The starting design was an antibody Fv modelled against ferrous iron transport protein A from the PVC group. Its CDR-H3 lay along a target strand, flanked by CDR-H2 and the light-chain loops.

Target sequence: MTTVHHSHQTHHPAPHHAGVPLTHTRPGQRIRVIAVDAGHALVARLCALGLTPGITAEVVAVGAGPVVLNVMGSRIVLGHGMADQVRVRLAPVASPAR

Starting design: VH: QVQLVQSGAEVKKPGSSVKVSCKASGGSLKYSTISWVRQAPGQGLEWMGWIFIEDILINYAQKFQGRVIITADESSNTAYMELNSLKSEDTAVYYCAKSTLQPLLEGVYILTFEFEIWGQGTMVTVSS VL: DIVLTQTPLSLPVSLGDQASISCRSSQSVLDSNGNREFHWYLQKPGQSPKLLIYKTSNRASGVPDRFSGSGSGTDFTLKISRVEAEDLGVYFCSQDYFPLTETFGAGTKLELK

Computed backbone of the complex, before any changes:
């Protein structure tokens, strides 16, 4: 029944993510990148920085448009035009491993 | 090389406000973190806040939250720090300092806080 | 909040002495990358602060090789192998990784005996 609803729509395949824009996160949250809603050139640039779908990061700061992430120890600023193109979902806080 | 030139000394009454300017020459502030740091007479350095000018990202020290306003004007290549509700303990030299961001891609930068360029300081005296 | 504790607060020396200044962070500064974002500044009398050492051990441009920095975790050290007159002043450590804030130590005054 539900799979029949998906066949032969006039749009592209259904989005495989629901997440929120990176700009709607708060400092201290851990997030997982779900998708980059942008052209191929921007996706390639973000992937080169390690911001690929599936990667986790910590939100360090959220400005009026830019977002600062901690990605594997680097504090990376994504400017407003770029931060809006990244969709994320909250990730669980990892248990301490010591 | 970029130089930071600050506005001149000011004498203020308690309860008033002061706005210190920090103008860059020899380069743009666009790819900069500007930090504001003050030093009371005979005392150490006290961080007040910083601004990343490219997209107006700002962070304030908790002690100054609600009293300090840090802004920038890209067209004049100038950063500003405004401190409101002045008290005698706000008497200090106020510095701006610049760190250059490491660009990775257009619109993506690594934040740095290595302040290699400092303004000359602005003495603000608050006296009744 | 992070507190940086510098010791000593005053360091009397003779010219030519070796000097050592310590800075300890109240919390581990290890975020996910074990960061080393500690810096050292010198403020000479009547001057603005000047960056000496960045990222624990890197000398800033124009800083003589008699200055060296080291440390990890919570404990950091600045050493001067042979103090010269132009080295006199107040030394500040700073940290900038937690959480997008700057913190300064109280300063160490290097002065002649």
């Amino acid at each position: 029944m539900t799979t029949v609803h998906h066949s032969h729509q006039t749009h592209h395949p259904a989005p495989h993510h629901a997440g929120v824009p990176l700009t709607h996160t708060r400092p201290g949250q851990r997030i997982r990148v779900i998708a980059v809603d942008a052209g191929h050139a921007l996706v390639a640039r973000l992937c080169a920085l390690g911001l690929t779908p599936g990667i986790t990061a910590e939100v360090v700061a959220v400005g009026a448009g830019p977002v600062v992430l901690n990605v594997m120890g680097s504090r990376i600023v994504l400017g407003h035009g770029m931060a809006d193109q990244v969709r994320v979902r909250l990730a669980p806080v990892a248990s301490p491993a010591r | 090389q970029v130089q930071l030139v600050q506005s001149g000394a000011e004498v203020k009454k308690p309860g008033s406000s002061v706005k210190v300017s920090c103008k860059a020459s020899g380069g743009s502030l666009k790819y900069s973190t500007i930090s504001w740091v003050r030093q009371a007479p005979g005392q150490g350095l006290e961080w007040m806040g910083w601004i990343f000018i490219e997209d107006i990202l700002i962070n304030y020290a908790q002690k100054f939250q609600g009293r300090v306003i840090i802004t920038a004007d890209e067209s004049s290549n100038t950063a500003y720090m405004e401190l409101n509700s002045l008290k005698s303990e706000d008497t200090a030299v106020y510095y701006c300092a610049k760190s250059t961001l490491q660009p990775l891609l257009e619109g993506v930068y690594i934040l740095t806080f290595e302040f290699e360029i400092w303004g000359q300081g602005t003495m603000v005296t608050v006296s009744s | 909040d992070i507190v940086l504790t510098q010791t000593p607060l005053s360091l009397p020396v003779s010219l030519g002495d070796q000097a050592s200044i310590s800075c300890r962070s109240s919390q581990s500064v290890l975020d996910s990358n074990g960061n080393r974002e500690f810096h050292w500044y010198l403020q000479k009398p009547g001057q603005s602060p000047k960056l000496l050492i960045y990222k624990t051990s890197n000398r800033a441009s124009g800083v003589p090789d008699r200055f060296s920095g080291s440390g990890s975790g919570t404990d950091f050290t600045l050493k001067i192998s042979r103090v010269e007159a132009e080295d006199l002043g107040v030394y500040f450590c700073s940290q900038d990784y937690f959480p997008l804030t700057e913190t300064f130590g109280a300063g160490t005054k290097l002065e002649l005996k």

Every structure and outcome described here was computed, and no affinity was measured. The prefixes H: and L: mark the binder's heavy and light chains, and unprefixed residues belong to the target. Numbering is sequential along each chain.

H:G107, H:Y109 and H:L111 formed backbone hydrogen bonds with target G79, V77 and R75, respectively. H:L104, H:L105 and H:V108 gathered around L49 on a target helix, while CDR-H2 covered P66 and V77. From the light chain, L:D96 formed a salt bridge with R75.

## Mutant 1: H:L104R and H:Y109F

The predicted affinity of the H:L104R and H:Y109F variant came out behind that of the parent sequence, meaning the best design so far. Arginine still lay against L49, and phenylalanine kept the backbone bond to V77. A positive charge near target R45 may have been unfavorable, but its effect could not be separated from losing the tyrosine hydroxyl.

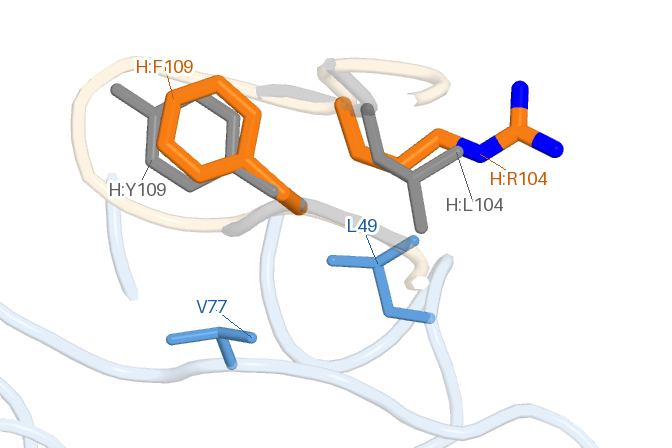
H:L104R and H:Y109F beside target L49 and V77, with old side chains in gray, new ones in orange and target residues in blue. Each close-up shows one of several predicted models, with close polar atoms joined by dashes; the discussion ignores those that don't recur across predictions.

## Mutant 2: H:E106P and L:S32G

Under H:E106P and L:S32G, predicted affinity held steady. The CDR-H3 glutamate had only grazed R45 and M82, and proline grazed M82 alone. In CDR-L1, neither serine nor glycine made a lasting contact. Both positions appeared peripheral, and as with every tie, the parent sequence stayed unchanged.

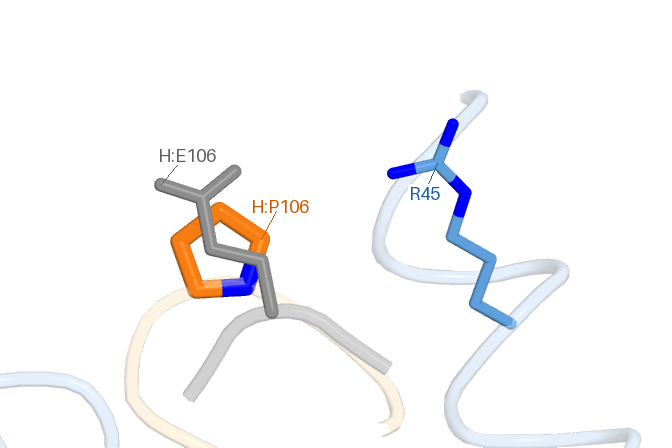
H:E106P with target R45.

## Mutant 3: L:N33Q

The L:N33Q mutant looked like a wash in the predictions. This CDR-L1 asparagine had rested against G73 and hydrogen-bonded to its backbone, whereas the longer glutamine only brushed M72 and G73. A new contact between L:F98 and V60 may have offset the loss.

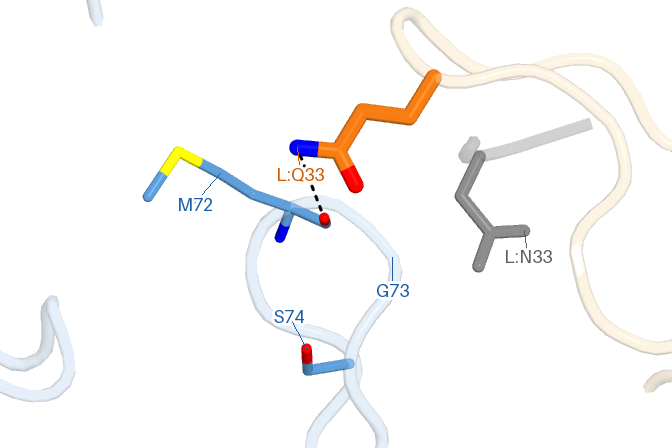
L:N33Q near target M72, G73 and S74.

## Mutant 4: H:E106D

For H:E106D, the computed verdict was a probable tie. Shortening the acidic side chain removed its faint contact with R45 and left the one with M82, while L:N33 gained packing against M72. This again suggested that the glutamate contributed little.

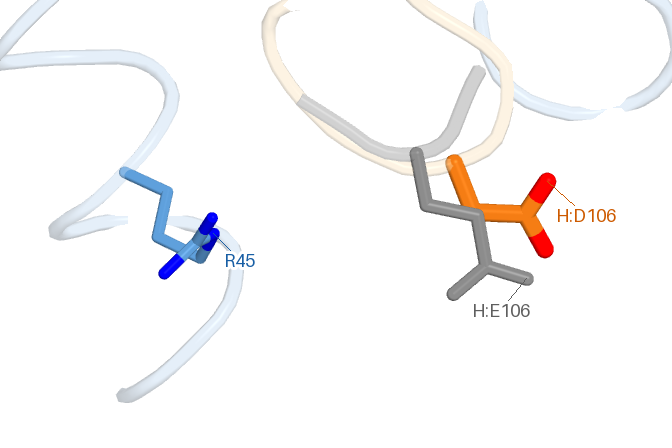
H:E106D with target R45.

## Mutant 5: H:E106I and L:L100V

With H:E106I and L:L100V, predicted binding was diminished. The parent's CDR-L3 leucine had lain against V60 and R75, and its glutamate had sat at the rim. The mutant could not be placed reliably on the target, so contacts did not explain the decline or assign it to either substitution.

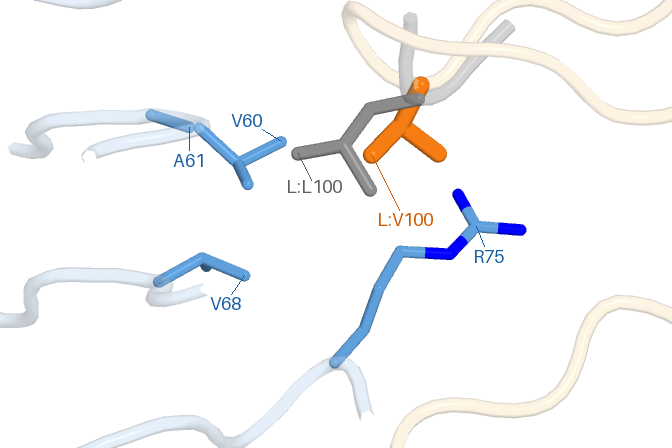
L:L100V, overlaid on the parent's pose, with target V60, A61, V68 and R75.

## Mutant 6: H:L57F and L:Y97Q

Bearing H:L57F and L:Y97Q, the binder was expected to bind with about the same strength. In CDR-H2, phenylalanine met A61 where leucine had met P66. In CDR-L3, a glancing contact with R75 became a backbone hydrogen bond. Together, the exchanged packing and new bond brought no net benefit.

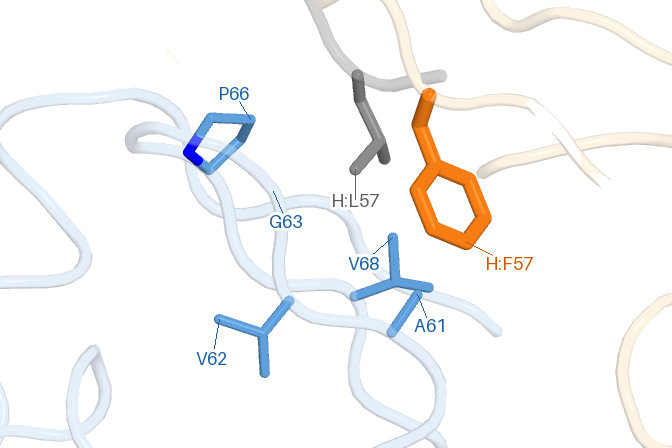
H:L57F among target A61, V62, G63, P66 and V68.

## Mutant 7: H:L111R

The modelled affinity of the H:L111R variant came out far behind that of the parent sequence. Leucine had covered V68 and V77 while its backbone paired with R75. Arginine yielded no dependable pose. It plausibly suited this site poorly, bringing a positive charge onto two valines and close to another arginine.

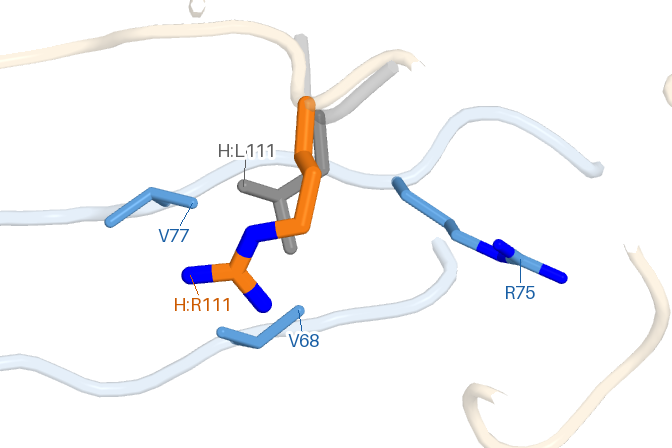
H:L111R with target V68, R75 and V77.

## Mutant 8: H:L104E

Under H:L104E, computed affinity stayed level. Glutamate still leaned on L49, presumably through its methylene groups. Nearby, H:V108 shifted from L49 to L46, and H:I110 picked up L49. The position thus tolerated a negative charge, perhaps because target R45 was close.

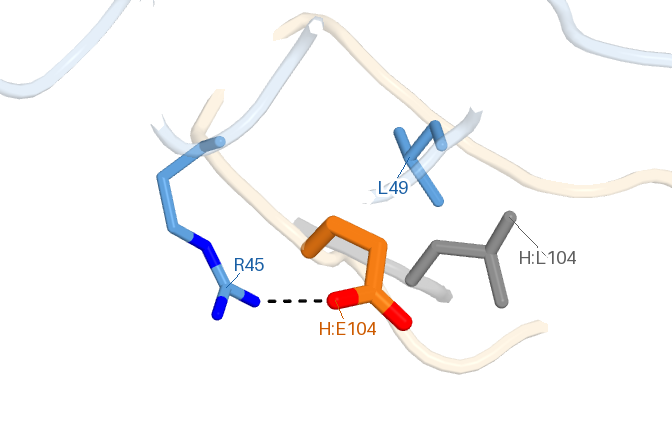
H:L104E beside target R45 and L49.

## Mutant 9: H:D55V

The H:D55V mutant looked like an improvement in predicted binding. Both side chains at this CDR-H2 position touched P66, but a proline ring offers nothing to a carboxylate, so valine probably made that contact at a lower cost in shedding water. Elsewhere, H:L105 gained L42 and H:V108 lost L49. This mutant became the parent sequence.

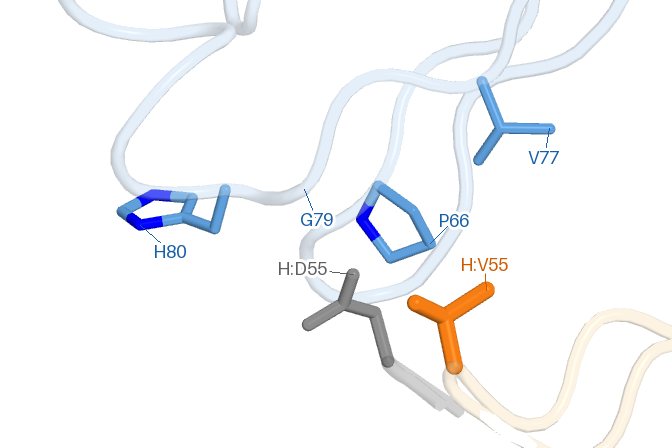
H:D55V with target P66, V77, G79 and H80.

## Mutant 10: H:F52W and L:D31R

For H:F52W with L:D31R, the prediction was a large impairment. H:F52 in CDR-H2 had rested on V77, and L:D31 in CDR-L1 had skimmed G73. No trustworthy pose emerged for the mutant. Tryptophan may have crowded the strand, or arginine may have been repelled by target R75, but neither was tested alone.

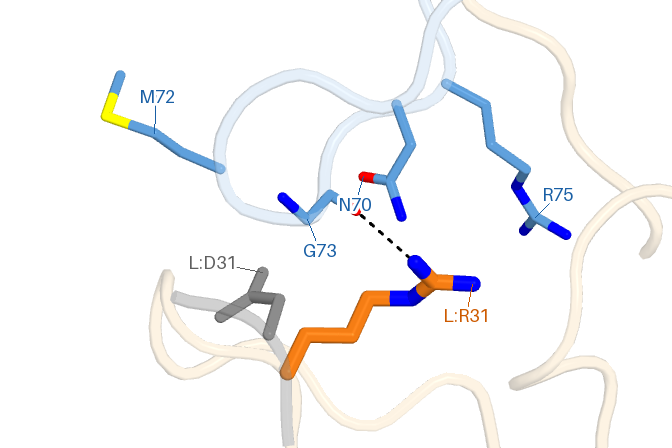
L:D31R near target N70, M72, G73 and R75.

## Mutant 11: H:I110L and L:D31M

With H:I110L and L:D31M, modelled binding was enhanced. The CDR-H3 residue traded light contacts with L49 and R75 for equally light ones with S74, R75 and I76. Methionine settled against G73, which aspartate had hardly reached. A flexible, uncharged side chain may have fitted that loop better, though the gain belonged to the pair. Both substitutions joined H:D55V in the parent sequence.

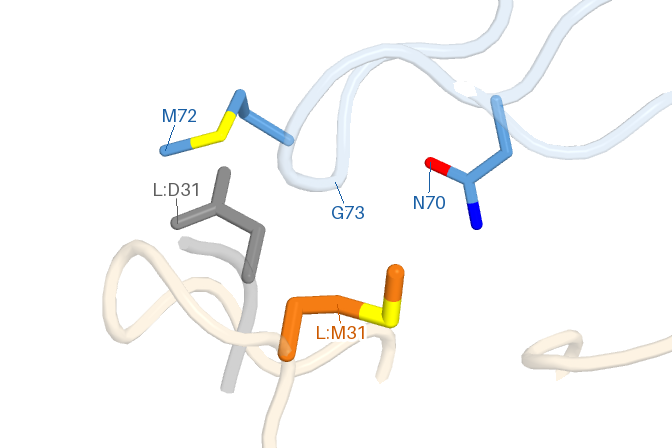
L:D31M near target N70, M72 and G73.

## Mutant 12: H:F52I

Bearing H:F52I, the binder was predicted to bind more strongly. In the current parent, phenylalanine no longer held a steady target contact. Isoleucine made only slight contact with V68 and V77, but H:L57 gained A61 and H:V108 gained L78, while H:F113 lost R75. The smaller side chain may have let the surrounding loops sit better. The substitution was carried forward.

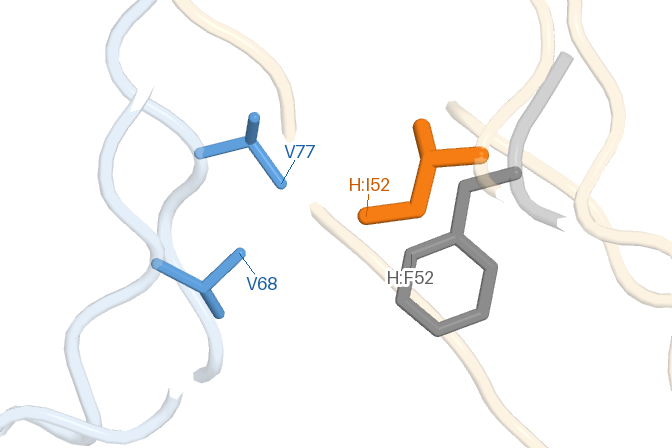
H:F52I with target V68 and V77.

## Mutant 13: H:V108E and L:F98Y

The expected affinity of the H:V108E and L:F98Y variant fell far behind the parent's. Valine had nestled against L78 and M82. Glutamate instead touched L49 and M82 and formed a salt bridge with R45, which also gained a backbone hydrogen bond with H:E106. The CDR-L3 ring stayed against E58. Placing a charge in a hydrophobic patch seemed the likelier cause, despite the new polar contacts, although the substitutions were not separated.

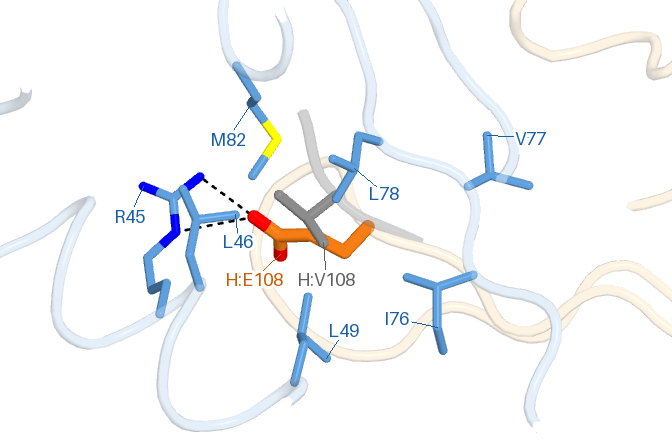
H:V108E among target R45, L46, L49, L78 and M82.

## Mutant 14: L:L100A

Under L:L100A, predicted affinity held about steady. Alanine gave up leucine's packing against V60 and R75, while H:L57 gained a contact with G63. The leucine therefore seemed dispensable in this parent, a caution against blaming mutant 5 simply on a smaller side chain here. Alanine was not adopted.

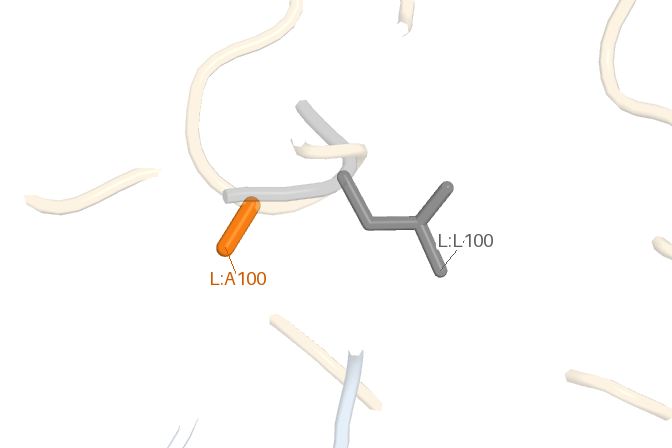
L:L100A, with the parent overlaid on the mutant's pose and no target residue near enough to draw.

## Mutant 15: H:Q102T and L:E37Q

The H:Q102T and L:E37Q mutant looked like a draw in the calculations. Neither CDR-H3 residue engaged the target steadily. In CDR-L1, glutamine lost glutamate's salt bridge and most of its contact with R75. H:F113 and L:P99 gained packing against that arginine, possibly compensating, while L:F98 lost E58 and L:L100 lost V60. The parent sequence was retained.

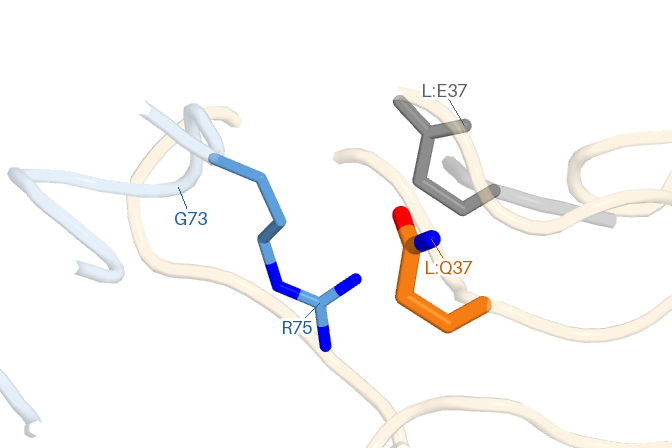
L:E37Q beside target G73 and R75.

## Mutant 16: H:I52T and H:L111V

For H:I52T with H:L111V, the computed verdict was a probable impairment. Threonine lost isoleucine's faint contacts with V68 and V77, whereas valine preserved the backbone bond to R75 and the packing against R75 and V77. H:V55 lost V77 and H:L57 lost A61, although H:F113 gained R75. This suggested a loosening of CDR-H2, to which either substitution could have contributed. Neither was kept.

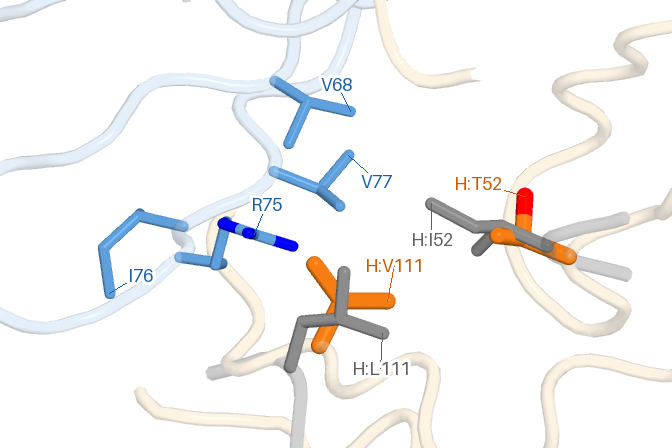
H:I52T and H:L111V with target V68, R75, I76 and V77.

## The resulting design

The best design overall was mutant 12, carrying H:F52I, H:D55V, H:I110L and L:D31M. Its interface was modelled with confidence, and its predicted binding was far better than the starting design's.

Final design: VH: QVQLVQSGAEVKKPGSSVKVSCKASGGSLKYSTISWVRQAPGQGLEWMGWIIIEVILINYAQKFQGRVIITADESSNTAYMELNSLKSEDTAVYYCAKSTLQPLLEGVYLLTFEFEIWGQGTMVTVSS VL: DIVLTQTPLSLPVSLGDQASISCRSSQSVLMSNGNREFHWYLQKPGQSPKLLIYKTSNRASGVPDRFSGSGSGTDFTLKISRVEAEDLGVYFCSQDYFPLTETFGAGTKLELK

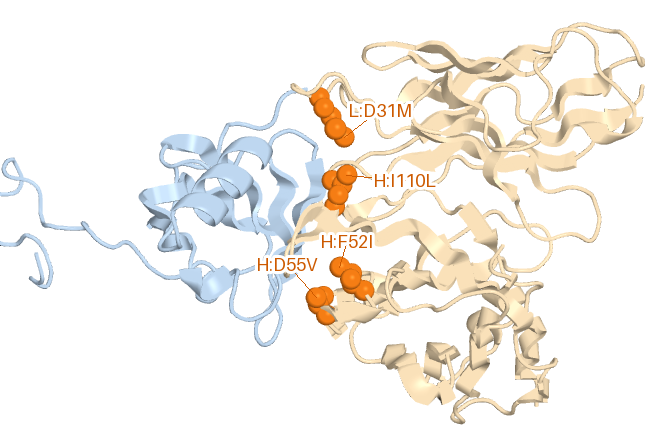
The final complex, with the target in pale blue, the binder in pale orange and side chains that differ from the start as orange spheres.

## What the target favored

The predictions favored a CDR-H3 paired with the target backbone at G79, V77 and R75 through H:G107, H:Y109 and H:L111. Nonpolar side chains flanked this pairing, with H:V108 against L78 and M82 and H:L111 against V77 and R75. H:L104 and H:L105 covered the helix at L49 and R45, and glutamate was tolerated in place of H:L104.

In CDR-H2, the predictions favored aliphatic residues: valine over aspartate at H:55, facing P66 and V77, and isoleucine over phenylalanine at H:52. In the light chain, L:M31, gained together with H:L110, covered G73 and R75. The acidic L:D96 and L:E37 paired with R75, although the latter bridge appeared dispensable.

The clearest thing to avoid was arginine at H:111. Glutamate at H:108, tryptophan or threonine at H:52, and arginine at L:31 or H:104 were also suspect, though each was tested only in a pair. Overall, the predictions favored preserving the backbone pairing and meeting the target's hydrophobic surfaces with uncharged side chains of moderate size.